# Mutations in a minibinder against a GIY-YIG domain-containing protein

The binder covered a largely helical surface, bordered by strand and loop residues, on its target, a GIY-YIG domain-containing protein. All structures and effects on binding were computed rather than measured.

Target sequence: MSIEHCVYIIECSDGSLYTGYTNDLAKRLKMHEQGKGAKYTRGRGPLKLRFHQVFSTKQEAMQIEYRIKKLTRFQKQQIIAKQRVGDVIDIRE

Starting 64-residue minibinder: QNLSTDEKWQMFKDHVREERKNGVEFKSSEDAQKAFGDWVLAQGYSFVMTIKMLIAINEKEAQQ

Structure prediction before any mutation:
């Protein structure tokens, strides 16, 4: 079974942004929509996926998740806008 | 090259100074940070490096 380590940002109905990590994005998004994903997103549906990126290791993905959580809301919006400009969703080093 | 937090902060200050020379007026530190973020995203930095640059600015501002 292939493992994809994904960091994502969800926009809640009130415009707030939630950052998370998963190894199965489709399953995680379904859980969020069912109110089983996180306390923060519960009751704030409908939810929109605004950003996601796949990483080769869990460690790298979790480090990125931590860093994104430290960004301001505006900075998160800036990275969301950059992803829409770029066609490839991965980390280039 | 990995840039230190202080080097990233210096890049921010240099960018603000250059923008002011070009006639740009920033109403607040927050506005200057937003402009820097847009500038960083327009450069050819990796996604990881871009995130690190934004974090460095947040950390230095918190030390003010």
């Amino acid at each position: 079974m292939s493992i994809e380590h994904c960091v994502y940002i969800i926009e809640c109905s009130d415009g707030s942004l939630y950052t998370g990590y998963t190894n199965d994005l489709a399953k995680r998004l379904k859980m969020h929509e069912q109110g089983k994903g996180a306390k923060y997103t519960r009751g704030r549906g409908p939810l929109k996926l605004r950003f996601h990126q796949v990483f080769s290791t869990k460690q790298e993905a979790m480090q990125i998740e931590y860093r994104i959580k430290k960004l301001t809301r505006f900075q998160k919006q800036q990275i969301i806008a950059k992803q829409r400009v770029g066609d490839v969703i991965d980390i280039r080093e | 090259q990995n840039l230190s937090t202080d080097e990233k902060w210096q890049m921010f200050k240099d960018h603000v100074r250059e923008e002011r020379k070009n006639g740009v007026e920033f109403k607040s530190s927050e506005d200057a940070q937003k402009a820097f973020g847009d500038w960083v995203l327009a450069q050819g930095y990796s996604f990881v490096m871009t995130i690190k640059m934004l974090i460095a600015i947040n950390e230095k501002e918190a030390q003010q």

Each variant was made from the best design so far, the incumbent, and compared with it. The starting design had no reliable placement on the target.

1. By the model's reckoning, Q10K+K34D+V48E was a weaker binder than the starting design, which was kept. The mutations altered one charge in each of the binder's three helices. Neither design docked convincingly, so contacts offered no explanation.

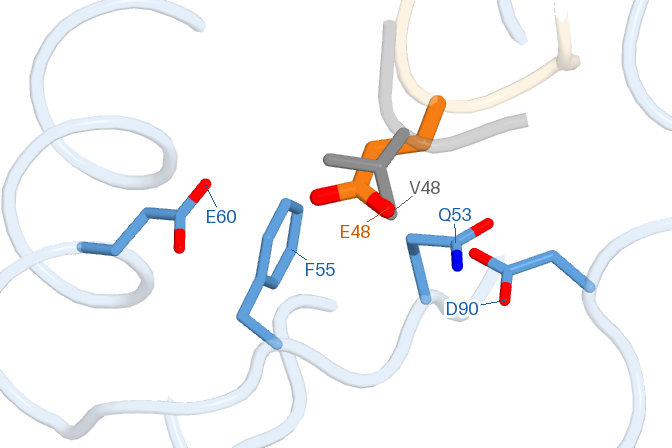
V48E near target Q53, F55 and E60, with the old side chain gray, the new one orange and target residues blue. Only one of the repeated predictions is pictured each time, with dashes for its possible hydrogen bonds; only those that persist from model to model count as bonds in the text.

2. For K34N+S46E+V48H, the predicted call was worse. The binder lost a positive charge in helix 2, gained an acid in a loop and became more polar in helix 3. Its placement remained uncertain, as did the cause.

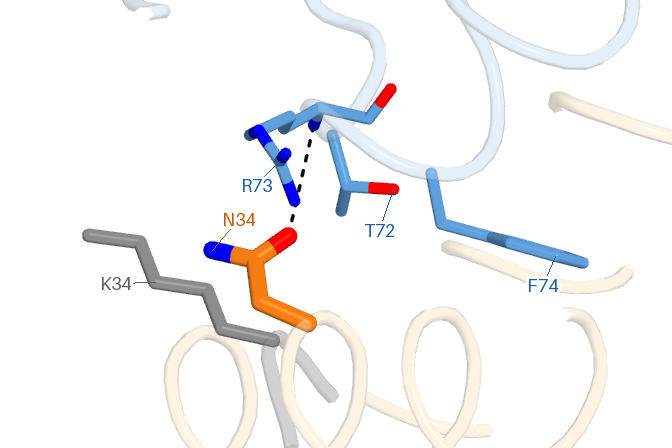
K34N near target T72, R73 and F74.

3. With K34R+D38K+F47Y, the modelled hold on the target was looser. Binder helix 2 became more positive and an aromatic ring in helix 3 acquired a hydroxyl, again with no dependable pose to interpret.

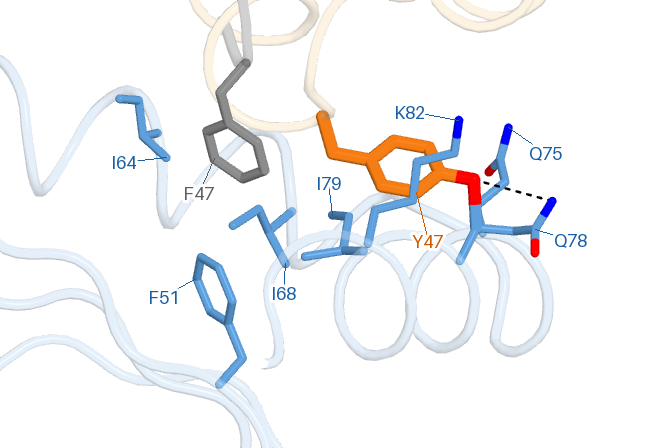
F47Y near target F51, I68, I79 and K82.

4. According to the model, L54I likely enhanced binding, and it was carried forward. The binder now adopted a defined pose, with I54 in helix 3 resting against target L71 and Q75. Both side chains are hydrophobic and equal in size, so isoleucine's branching nearer the backbone may have fitted this patch better.

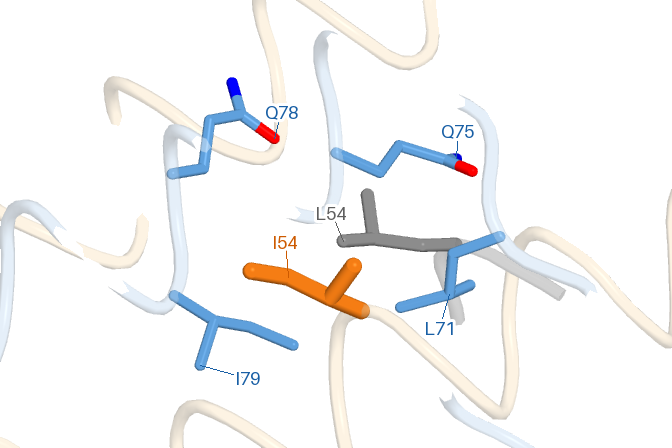
L54I beside target L71 and Q75.

5. L41W+K52Y+N58E was predicted to bind far more weakly than the incumbent. Binder L41 had lain against target Q78 and K82, while binder K52 had formed a salt bridge with target E60 and touched I64. Binder N58 had contacted target L71 and hydrogen-bonded to Q75. The variant had no reliable pose, and the effects of added bulk and altered charge could not be separated.

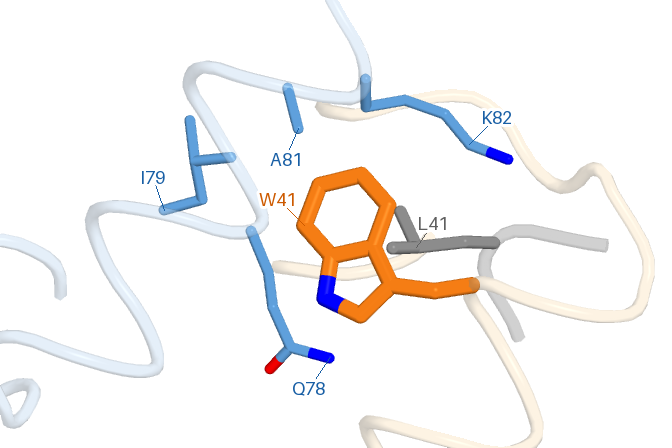
L41W beside target Q78, I79 and K82.

6. For L41F alone, the computed verdict was worse. Leucine's packing against target Q78 and K82 gave way to an uncertain placement, suggesting that a rigid aromatic ring suited this helix 2 site poorly.

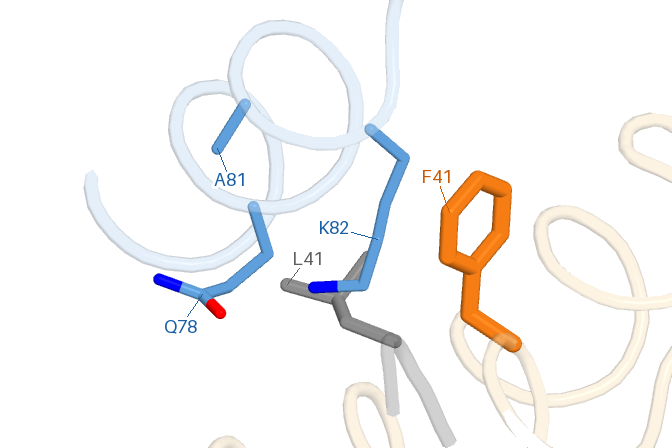
L41F beside target Q78, A81 and K82.

7. K34I+D38N+L41I left the predicted hold far looser. In binder helix 2, K34 had touched target F74 and made a backbone hydrogen bond with target Q78, which binder D38 also hydrogen-bonded and L41 leaned against. No dependable pose remained, perhaps because three neighbours of target Q78 changed at once.

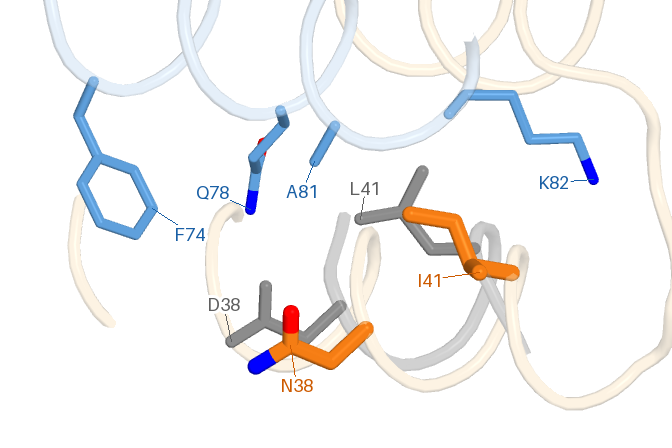
L41I and D38N near target F74, Q78 and K82.

8. The model indicated that I54A likely diminished binding greatly. Binder I54 had rested on target L71 and Q75, and with alanine the docking became uncertain. A methyl group was presumably too short to fill this site. Together with the leucine comparison, this suggested that both size and shape mattered.

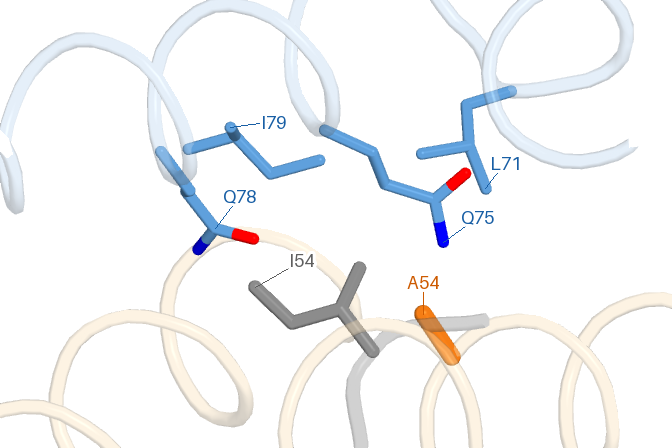
I54A beside target L71 and Q75.

9. By the model's estimate, V48I+I51F+M53F was a stronger binder, and it became the incumbent. In helix 3, the new ring at binder position 51 kept target I68 and I79 and exchanged target F51 for I64. Binder residue 48 left target Q53 and F55 to graze I89 and D90, while binder residue 53 had no consistent contact before or after. As the pose shifted, binder F47 reached target I79 and binder I54 reached target Q78, but binder K52 lost target E60 and I64. The redistributed packing may have helped, though no mutation was isolated.

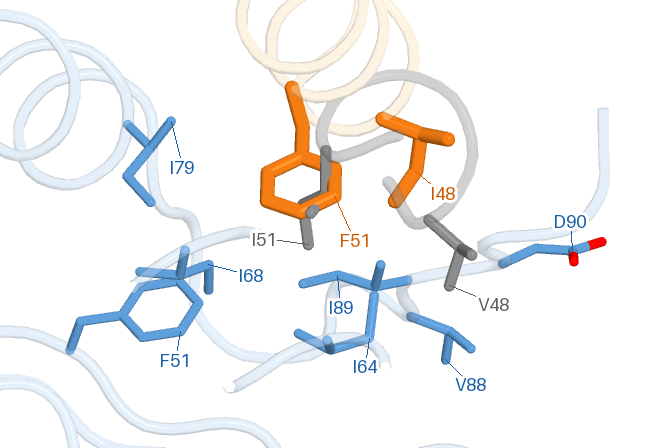
I51F and V48I near target F51, I64, I68, I79 and I89.

10. For K34E, the predicted call was far worse. Lysine's packing against target F74 and its backbone hydrogen bond with Q78 vanished, and the binder took a different pose in which glutamate found no steady partner. In this background, the charge reversal apparently unseated helix 2.

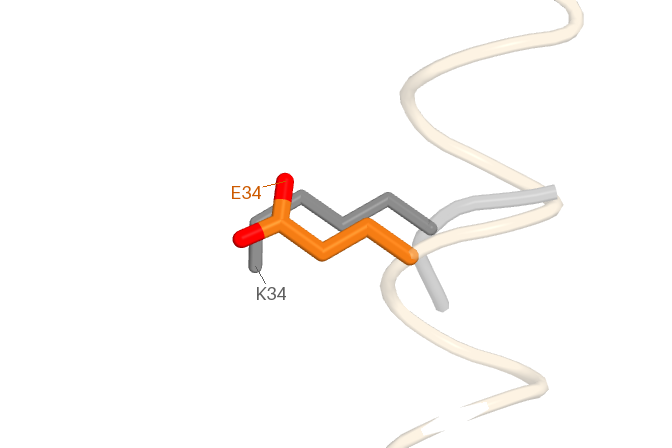
K34E, with no target residue close enough to be drawn.

11. With D31E+K34E+F51I, the expected hold was far looser. Binder D31 had made no consistent contact, but the variant also replaced the lysine facing target F74 and Q78 and the ring covering target I64, I68 and I79. It could not be placed reliably, and the charge reversal alone might have accounted for the decline.

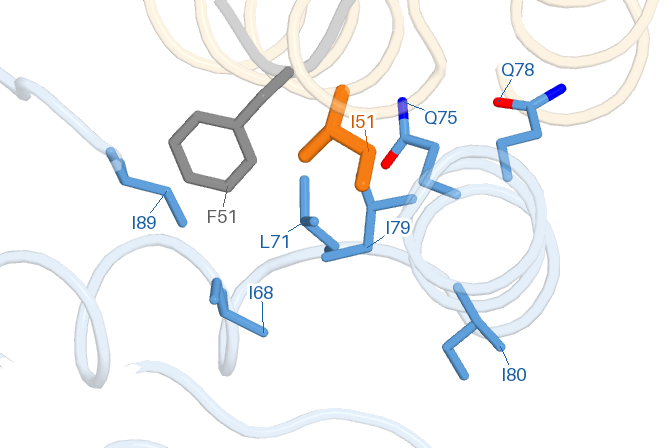
Binder F51I near target I68, L71 and I79.

12. From the model's output, A62Q likely weakened binding sharply. Binder A62, near the end of helix 3, had not steadily touched the target, yet the pose became uncertain. The contacts did not explain this result.

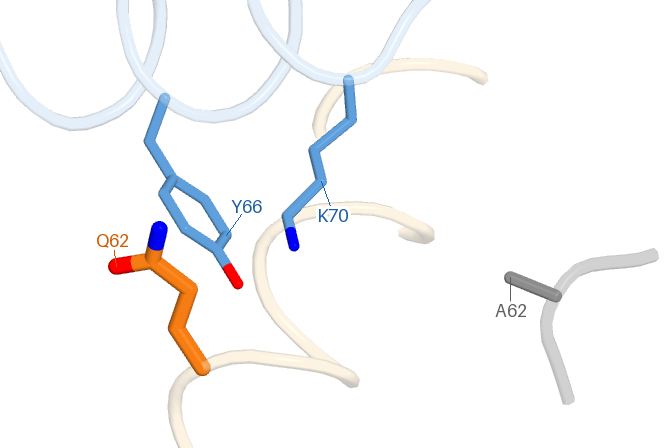
A62Q near target Y66 and K70.

13. K34E+T50Y+F51I was computed to be a far stronger binder and replaced the incumbent. Binder T50 had touched only target K82, whereas Y50 also reached I79. Binder I51 kept target I68 and I79 and traded I64 for target F51. Binder residue 34 left target F74 to lie against Q78, its backbone hydrogen bond moving to K82. In the shifted pose, binder I48 met target Q53 and F55, and binder K52 regained its salt bridge with target E60. Binder I54 and I55 lost target Q78 and L71, respectively, and binder N58 lost its hydrogen bond to target Q75. Because K34E and F51I had fared badly alongside D31E, the tyrosine plausibly supported a pose that accommodated them, although T50Y was never tested alone.

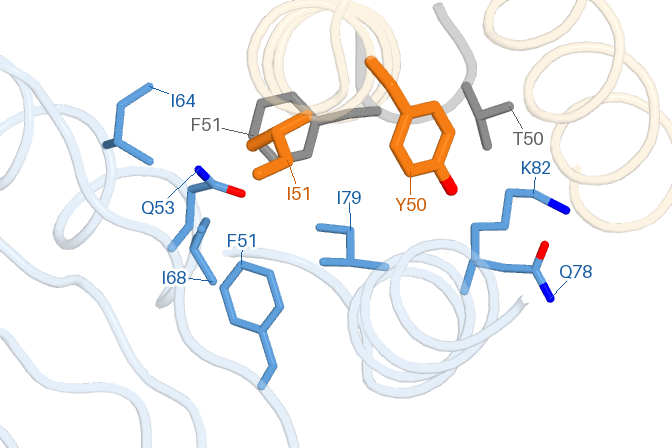
Binder F51I and T50Y near target F51, I68, I79 and K82.

14. For E34N+Y50F+I55D, the modelled verdict was worse. Binder N34 returned to target F74, and binder F50 left target K82 to lie against Q75, Q78 and I79. Binder D55 formed a salt bridge with target R67 but lacked isoleucine's contact with target I64. Among other shifts, binder D38 traded its salt bridge with target K82 for a hydrogen bond to Q78, and binder F47 lost target K82 while gaining Q53. The new interactions apparently did not offset the losses around target K82 and I64.

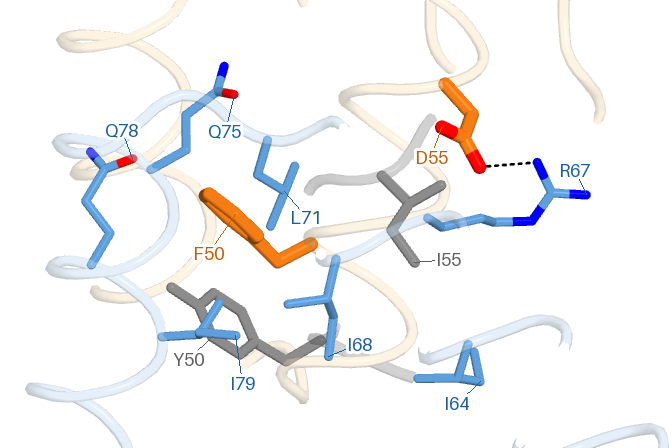
Y50F and I55D near target I64, R67, Q78 and I79.

15. L41A+F47L+E59R made the predicted hold far looser. The smaller binder residues A41 and L47 both lost target K82, with A41 only brushing target I79 and L47 retaining target F51, I79 and Q83. Binder residue 59 switched its salt bridge from target R67 to E60. The pose moved, separating binder E34 from target Q78 and binder N58 from target Q75. Reduced packing and the changed charge pairing could each have contributed.

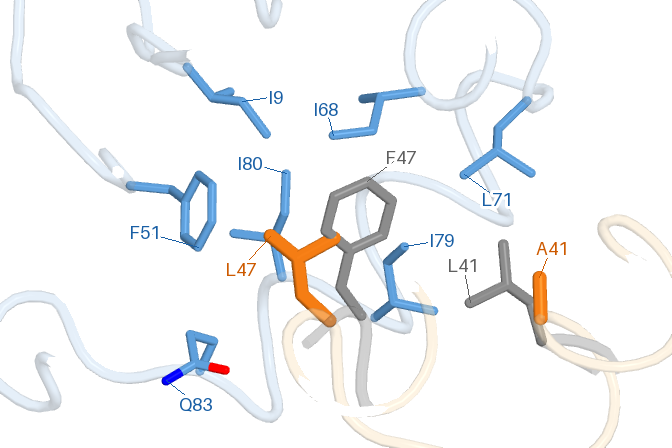
F47L and L41A near target F51, I79 and Q83.

16. According to the model, I55L+N58Q+E59R likely diminished binding greatly. Binder R59 sat close to target R67, replacing a salt bridge with probable repulsion. Binder Q58 still touched target L71 and Q75 but lacked asparagine's hydrogen bond to the target K70 backbone. Binder L55 exchanged target I64 for I68 and L71, while binder I51 lost target I68. The charge clash was a plausible cause, but it was not isolated.

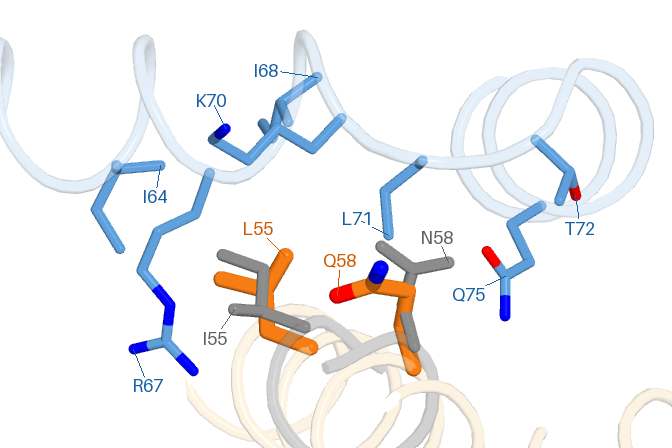
I55L and N58Q near target I64, R67, K70 and L71.

The best design overall was variant 13, predicted to bind far better than the start. It carried K34E+V48I+T50Y+M53F+L54I.

Final sequence: QNLSTDEKWQMFKDHVREERKNGVEFKSSEDAQEAFGDWVLAQGYSFIMYIKFIIAINEKEAQQ

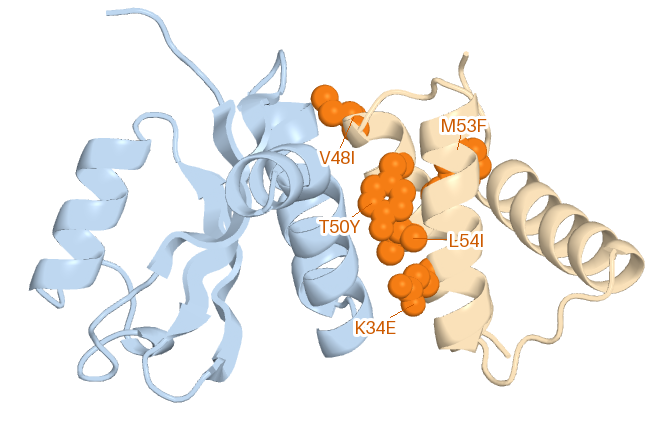
The final complex, with the target pale blue, the binder pale orange and side chains that differ from the start as orange spheres.

The predictions favored a binder whose helix 3 laid hydrophobic side chains across target F51, F55, I64, I68, L71 and I79. The clearest preference was for isoleucine at binder position 54, over leucine or alanine. The best combination also had aromatic F47 and Y50 and isoleucines at 48, 51 and 55, although these were varied only in groups. Polar partners surrounded this core: binder K52, E59 and D38 paired with the opposite charges of target E60, R67 and K82, and binder N58 hydrogen-bonded to the target K70 backbone. From helix 2, binder L41 also packed against target K82.

On the binder, the predictions disfavored phenylalanine at 41 and glutamine at 62, as well as combinations that shrank residues 41 and 47, placed an acid at 55 or put arginine at 59. Glutamate at 34 depended on context, being strongly disfavored alone yet accommodated alongside Y50 and I51.